# Residue replacements in a minibinder against a hemerythrin-like protein

The target is a hemerythrin-like domain-containing protein from Rhodospirillales.

Target sequence: MIEINFPPLDSDHRFLMAMLDELARAAREGADANLLEDQSLEVTASLESHFAKEERMLEECLDAKRGQHMARHAELLDSMSAMNGAVLSALGPVGAYERVMSFANELALEVAAFDLEAAPGILALQKS

Starting binder: NSLSSLEKDQFAFLSLMFNISVRRLIRAIKDVAKNGPTEESIELIEKNISMIEEAIEEMKELLQ

Backbone model:
Amino acid sequence: MIEINFPPLDSDHRFLMAMLDELARAAREGADANLLEDQSLEVTASLESHFAKEERMLEECLDAKRGQHMARHAELLDSMSAMNGAVLSALGPVGAYERVMSFANELALEVAAFDLEAAPGILALQKS
Amino acid sequence: NSLSSLEKDQFAFLSLMFNISVRRLIRAIKDVAKNGPTEESIELIEKNISMIEEAIEEMKELLQ
């Protein structure tokens, strides 16, 4: 029998950070706008899938801060979508790198907030 | 037998990770074949292989 648990250290977040690191590297190396666009769309799709899963879990555990997390997810998705290939190309290699790394840091803050605020409630429901 | 809603969500995410990592690996291999290896391109190949392996392992755990 398989149960899906979301412990503080989640492999989803490792996948997402790896993809962002590759996007930042591609930008720093001067990759063309088409490659940057493809990688940006991949991150966006991955975040959409990951956040939808988290929001379902928050709904199931009736988390009091669900609305706050959903709002942060929407802000992060908007920010990620704005980092399209044309924008990253126009920023130049260093600016694009810094923009992607700034986003990665903001995502890491939401990951940490989710682990601190939501995971204990999800785990407590599984113990009942 | 059937996966729960949350298990379906995780499988969808892992399938997406698998597909993305395979595409990125193929691109990196083609780059090496065309332009020769660099420390950066070999590292990229290794990283995407690792991500593919991890995604497969996690999908197998869901299917038990």
């Amino acid at each position: 029998m398989i149960e899906i648990n979301f412990p503080p250290l989640d492999s989803d977040h490792r996948f997402l950070m790896a993809m962002l690191d590759e996007l930042a590297r591609a930008a720093r190396e001067g990759a063309d706008a088409n490659l940057l666009e493809d990688q940006s769309l991949e991150v966006t799709a991955s975040l959409e899938s990951h956040f939808a899963k988290e929001e379902r879990m928050l709904e199931e555990c009736l988390d009091a801060k669900r609305g706050q997390h959903m709002a942060r997810h929407a802000e992060l998705l908007d920010s990620m979508s704005a980092m399209n290939g044309a924008v990253l190309s126009a920023l130049g290699p260093v600016g694009a790198y810094e923009r992607v790394m700034s986003f990665a840091n903001e995502l890491a803050l939401e990951v940490a907030a989710f682990d601190l605020e939501a995971a204990p409630g999800i785990l407590a429901l599984q113990k009942s | 037998n059937s996966l729960s809603s949350l298990e379906k969500d995780q499988f969808a995410f892992l399938s997406l990770m698998f597909n993305i990592s395979v595409r990125r690996l193929i691109r990196a291999i083609k780059d090496v074949a065309k332009n020769g290896p660099t420390e950066e391109s070999i590292e990229l190949i290794e990283k995407n292989i690792s991500m593919i392996e991890e995604a497969i392992e996690e999908m197998k755990e869901l299917l038990q």

All structures and outcomes here are computed predictions, untested by experiment.

## R24I + R27W

Introduced into the starting binder, R24I + R27W is a large setback for predicted binding. Binder R24, on helix 1, forms salt bridges with target E22 and E42 and rests against M19 and Q39, while binder R27 touches target L35. The variant cannot be placed reliably, so its contacts are unknown, but removing a positive charge from between acidic residues is a plausible cause. The starting design remains the current lead.

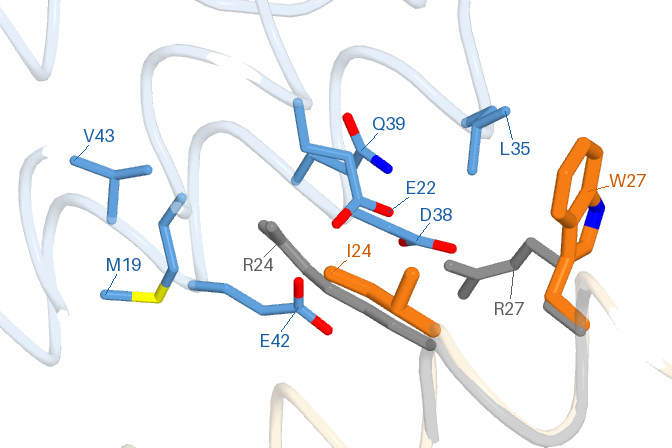
R24I + R27W overlaid on the starting pose near target E22, L35 and E42, with old side chains gray, new ones orange and target residues blue. Only one of the repeated predictions is pictured each time, with dashes for its possible hydrogen bonds; the description keeps to bonds found in a majority of the models.

## L14F + L62Q

With L14F + L62Q, the binder's modelled hold on the target is looser. Binder F14 keeps the leucine's contact with target F15 and adds S11, while Q62 gives up a marginal contact with target I4. Binder Q10 also loses its hydrogen bond to target D12, perhaps because the larger ring disturbs the fit nearby. Neither replacement is kept.

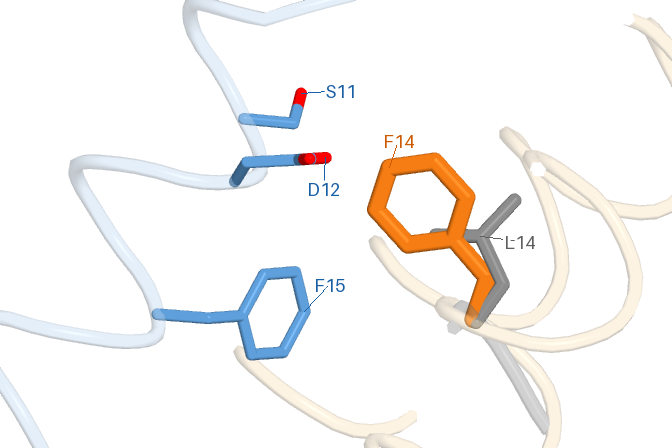
L14F beside target S11, D12 and F15.

## E7I + F13L

Compared with the current lead, E7I + F13L is predicted to bind far worse. Binder F13 lies among target D12, F15, L16, S46, S49 and H50; leucine no longer reaches F15 or L16, suggesting that it underfills this site. Binder I7 also loses the glutamate's contact with target I4. Both are discarded.

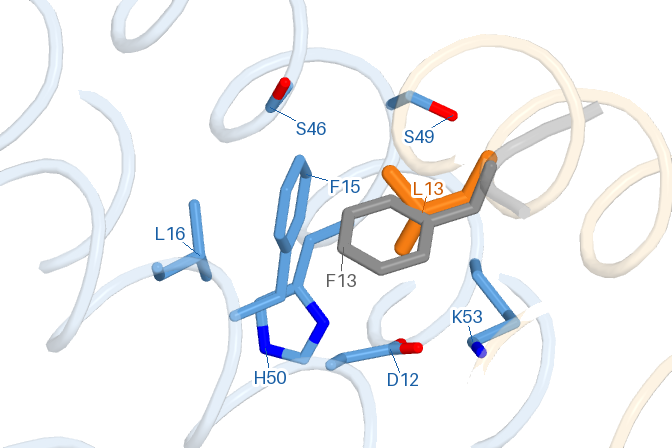
F13L among target D12, F15, L16, S46, S49 and H50.

## D9Y + M17Y

The pair D9Y + M17Y sets predicted binding back sharply and is dropped. Binder D9 forms a salt bridge with target R56, and binder M17 nestles against target F15, M19 and S46. No dependable pose emerges for the variant, so either the lost charge or the added bulk could be responsible.

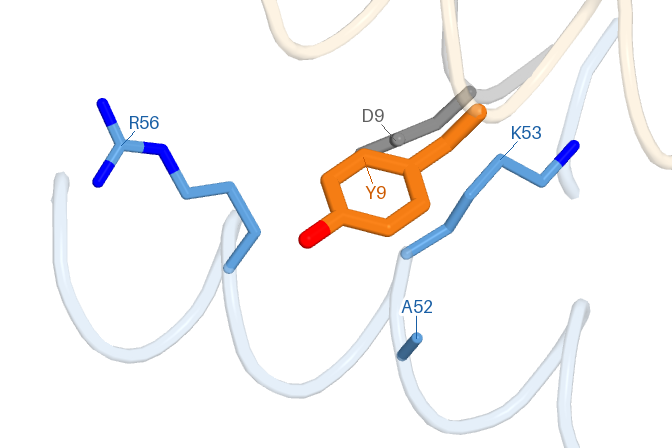
D9Y near target A52, K53 and R56.

## A55N + L62F

A55N + L62F gives a much looser computed hold. Binder N55, on helix 2, still touches target F15, but a larger, polar group may suit that aromatic surface less well than alanine. Binder F62 finds no lasting contact, and binder Q10 loses its hydrogen bond to target D12. The current lead stands.

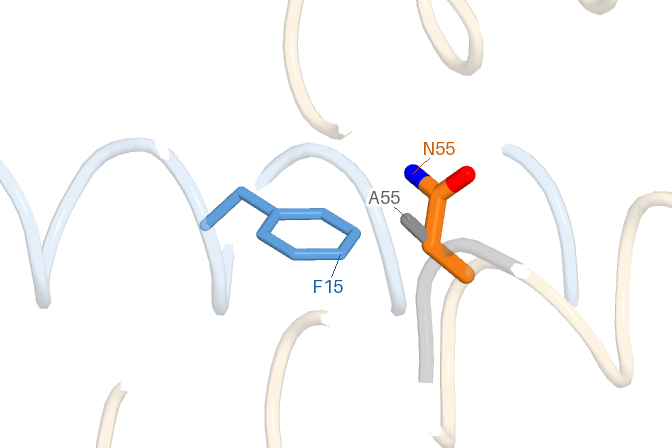
A55N beside target F15.

## Q10N + E40Y

Against the current lead, Q10N + E40Y is predicted to bind better. The shorter binder N10 keeps the hydrogen bond to target K53 but not the one to D12. Binder E40 only grazes the like-charged target E29, whereas Y40 lies against target R25, a common pairing of ring and arginine.

The pose also shifts: the backbone of binder F13 gains a hydrogen bond to target S49 and binder I20 reaches target F15, while some helix 1 packing is lost. The gain cannot be assigned to one replacement, and both enter the current lead.

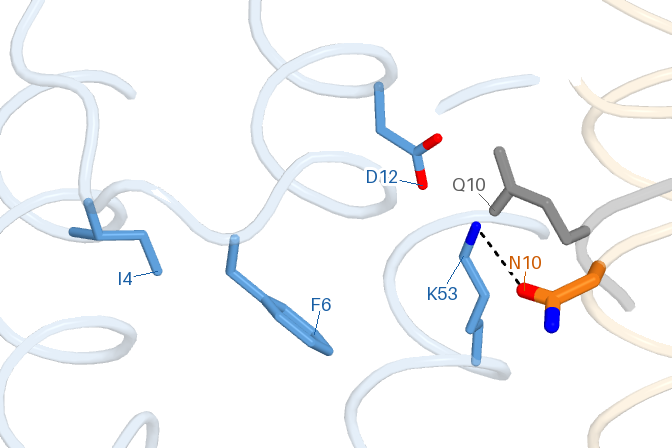
Q10N near target D12 and K53.

## K47R + N48H

Adding K47R + N48H improves predicted binding. In the shifted pose, binder K47 has no lasting contact and N48 only brushes target E22. R47 now forms salt bridges with target D21 and E22, and H48 hydrogen-bonds to E22. Longer reach probably lets both engage this acidic patch, and the variant becomes the current lead.

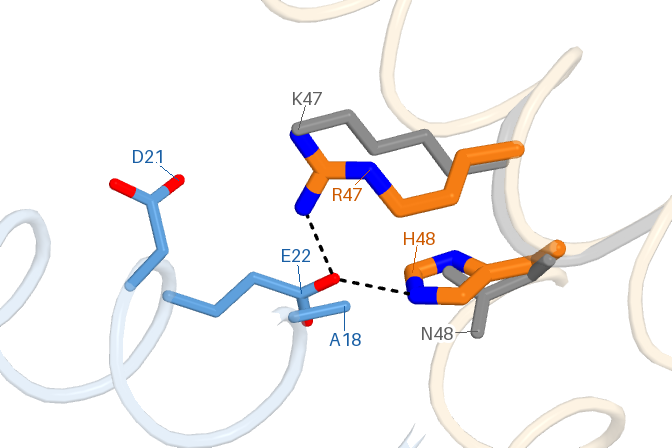
K47R + N48H facing target A18, D21 and E22.

## N10Y + L16Y

With N10Y + L16Y, the modelled hold is far looser. Binder Y10 exchanges the hydrogen bond to target K53 for packing against P8, K53 and M57. Binder Y16 retains the leucine's contact with target A45 and adds S49. The extra packing apparently cannot offset the lost bond or the crowding, and neither tyrosine is retained.

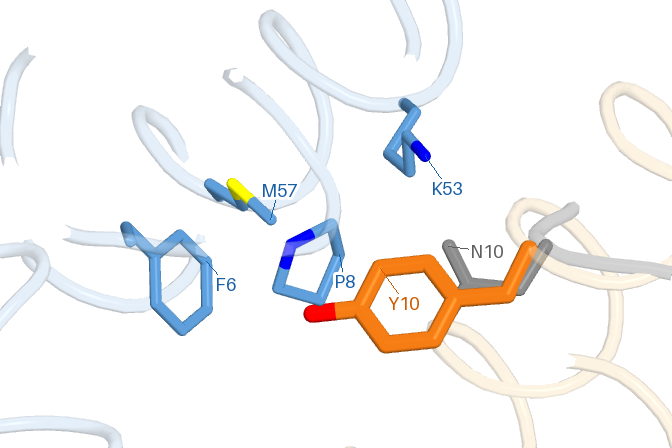
N10Y near target P8, K53 and M57.

## M51W + E54Q

The M51W + E54Q variant roughly matches the current lead in predicted binding. Binder W51 extends the methionine's contact with target F15 to R14. Binder Q54 hydrogen-bonds to target S11 but forfeits the salt bridge to R14, and the bridge from binder R47 to target D21 also disappears. Gains and losses may cancel; the current lead is unchanged.

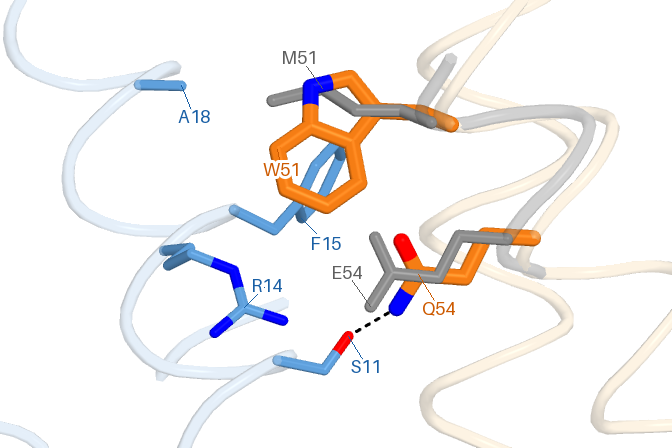
M51W + E54Q beside target S11, R14 and F15.

## L16G + Y40N

In this binder, L16G + Y40N is a major setback for predicted binding. Binder G16 has no side chain to meet target A45, and glycine tends to destabilize helices. Binder N40 hydrogen-bonds to target E29 instead of lying against R25. The backbone bond from binder F13 to target S49 is also lost, and the variant is set aside.

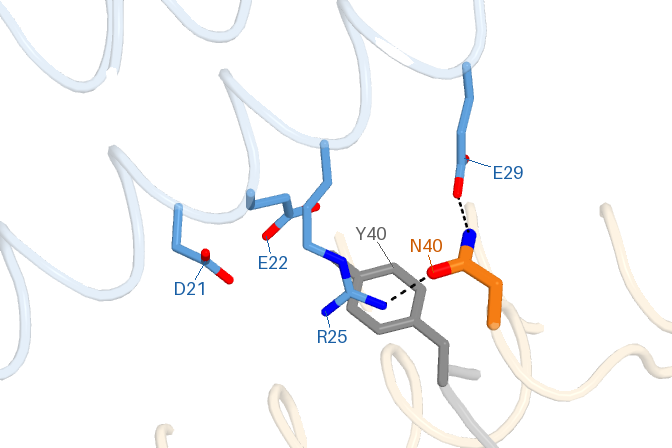
Y40N near target R25 and E29.

## F13I + R24E

F13I + R24E greatly loosens the computed hold. Binder I13 loses contact with target H50 and the backbone bond to S49. Binder E24 puts a negative charge beside target E22 and E42, likely turning salt bridges into repulsion. Either could account for the result, and neither is kept.

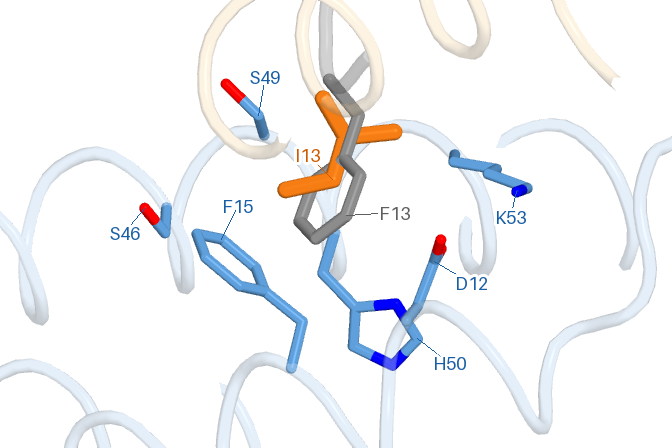
F13I among target F15, S46, S49 and H50.

## S41T + E58Q

Set against the current lead, S41T + E58Q has about equal predicted binding. Binder position 41 makes no lasting target contact with either side chain. Binder Q58 preserves the glutamate's hydrogen bond to target S11, which appears not to need a charge. The current lead stays.

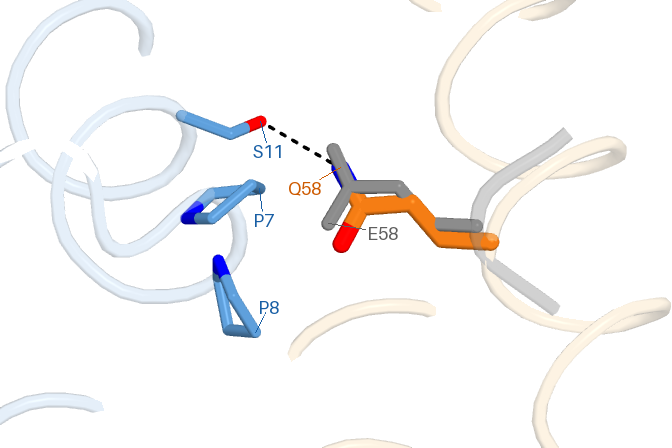
E58Q near target P7, P8 and S11.

## I20V + R27K

Introducing I20V + R27K is a setback for predicted binding. Binder V20 still meets target F15 and E42 but falls short of M19, and binder K27 only skims target L35. The shorter side chains probably leave the nonpolar surface less well covered. Both are discarded.

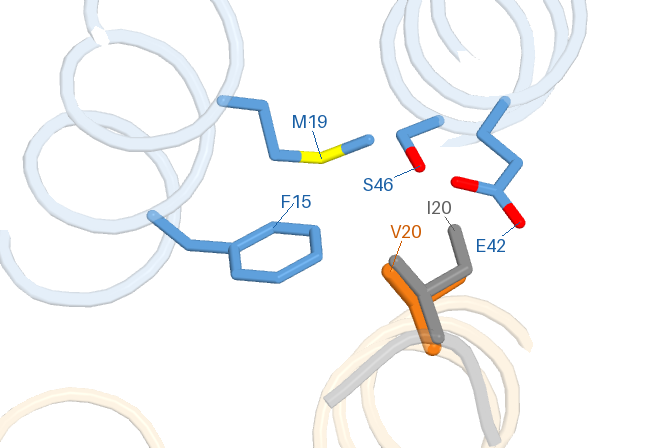
I20V beside target F15, M19 and E42.

## S5P + M51F

With S5P + M51F, the modelled hold is tighter. Binder P5 touches target R56 as serine does, and proline is often tolerated at the start of a helix. Binder F51 spreads over target R14, F15 and A18, where methionine reaches only F15. That broader packing is the likelier source of the gain, though it is not isolated. Both join the current lead.

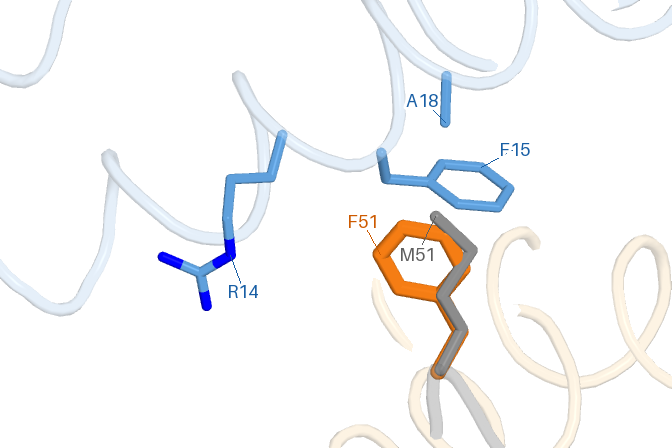
M51F beside target R14, F15 and A18.

## L6R + Y40E

The L6R + Y40E variant is predicted to bind about as well as the current lead. Binder R6 trades packing on target K53, R56 and M57 for a salt bridge with E60. Binder E40 forms a salt bridge with target R25 in place of the ring contact, but sits near the like-charged E29. These exchanges seem to balance and are not adopted.

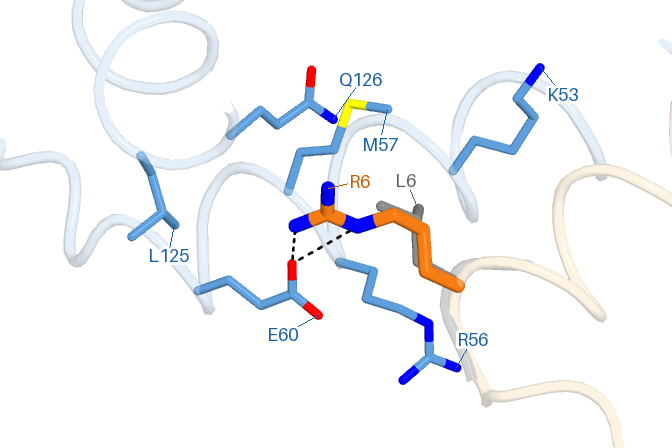
L6R near target K53, R56, M57 and E60.

## P5E + R27F

The pair P5E + R27F is neutral for predicted binding and is not carried forward. Binder E5 touches target R56 just as proline does, while binder F27 loses the contact with target L35. Neither the proline nor that contact appears essential, which points toward I20V as the costlier part of I20V + R27K.

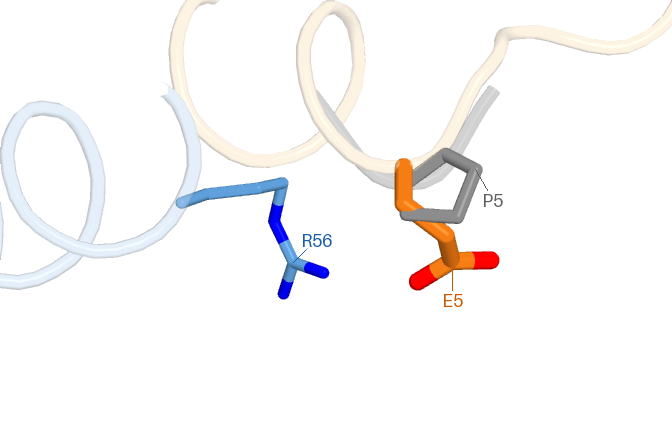
P5E beside target R56.

## D9E + R27L

D9E + R27L leaves the computed hold essentially unchanged. Binder E9 rests against target A52 and K53 without the aspartate's salt bridge to R56, and binder L27 no longer reaches target L35. The contacts do not explain why these losses cost so little. The current lead is retained.

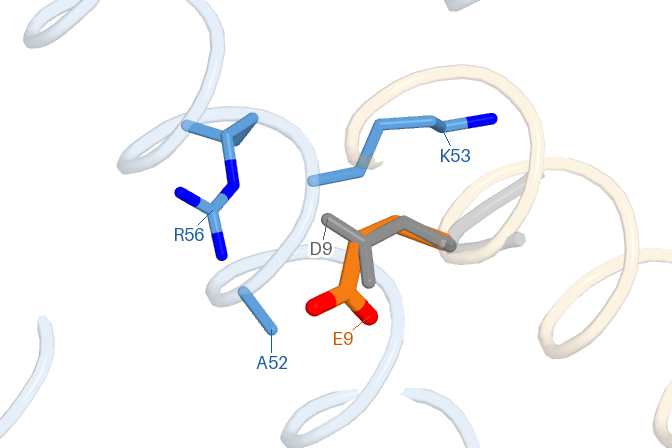
D9E near target A52, K53 and R56.

## D9E + Y40W

Compared with the current lead, D9E + Y40W is about equivalent in predicted binding. Binder E9 again exchanges target R56 for A52. Binder W40 keeps the contact with target R25 and adds E22, and binder R47 gains a hydrogen bond to the backbone of target A18. The larger ring seems tolerated, but the variant is not adopted.

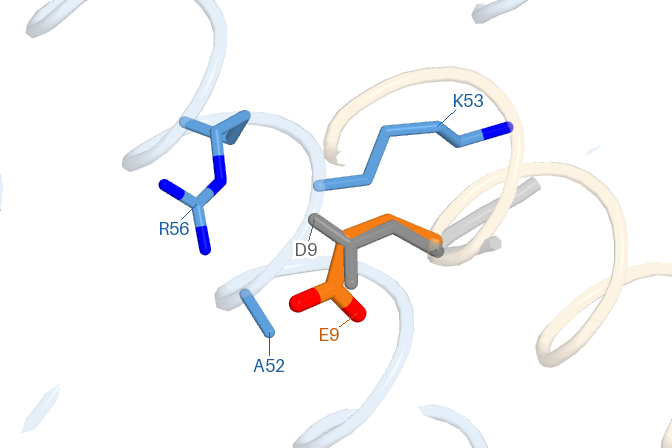
D9E with target A52, K53 and R56.

## Y40S + F51M

Introduced into this binder, Y40S + F51M sets predicted binding back. Binder S40 loses the contact with target R25, and binder M51 touches only target F15, giving up R14 and A18. Binder R47 also loses its salt bridge to target E22 and lies near the like-charged R25. The rings may therefore support neighboring contacts as well as their own, and both stay.

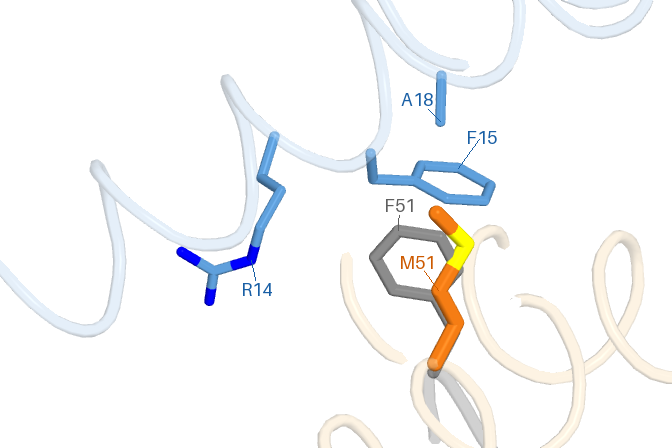
F51M beside target R14, F15 and A18.

## The final design and what the target favors

The best design carries S5P, Q10N, E40Y, K47R, N48H and M51F. It is predicted to bind far better than the starting design, with a confidently modelled interface.

Final binder: NSLSPLEKDNFAFLSLMFNISVRRLIRAIKDVAKNGPTEYSIELIERHISFIEEAIEEMKELLQ

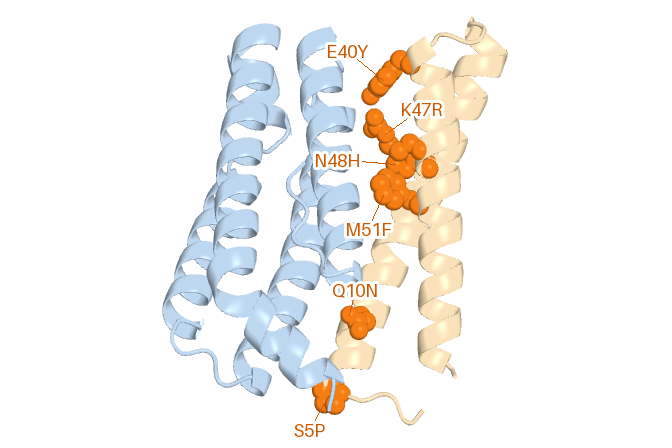
The final complex, with the target pale blue, the binder pale orange and side chains that differ from the start as orange spheres.

The predictions favor close nonpolar packing around target F15: binder F13 reaching toward target H50, I20 toward target M19, and F51 across target R14 and A18, supported by binder L16 and M17. They also favor basic or hydrogen-bonding side chains facing the acidic target D21, E22 and E42, supplied by binder R23, R24, R47 and H48. Binder N10 offers a compact polar partner for target K53, and binder E54 pairs with target R14. Position 40 fares best when it engages target R25, through an aromatic ring or a salt bridge.

Binder positions 5, 6, 27, 41 and 58 accept some variation, and position 9 accepts either acidic residue. Because replacements come in pairs, individual effects remain inferences. With that limit, the predictions argue against shrinking binder residues 13, 16 or 20, removing the positive charge at 24, placing small polar residues at 40, or adding bulk at 9, 10, 14, 16, 17 or 55.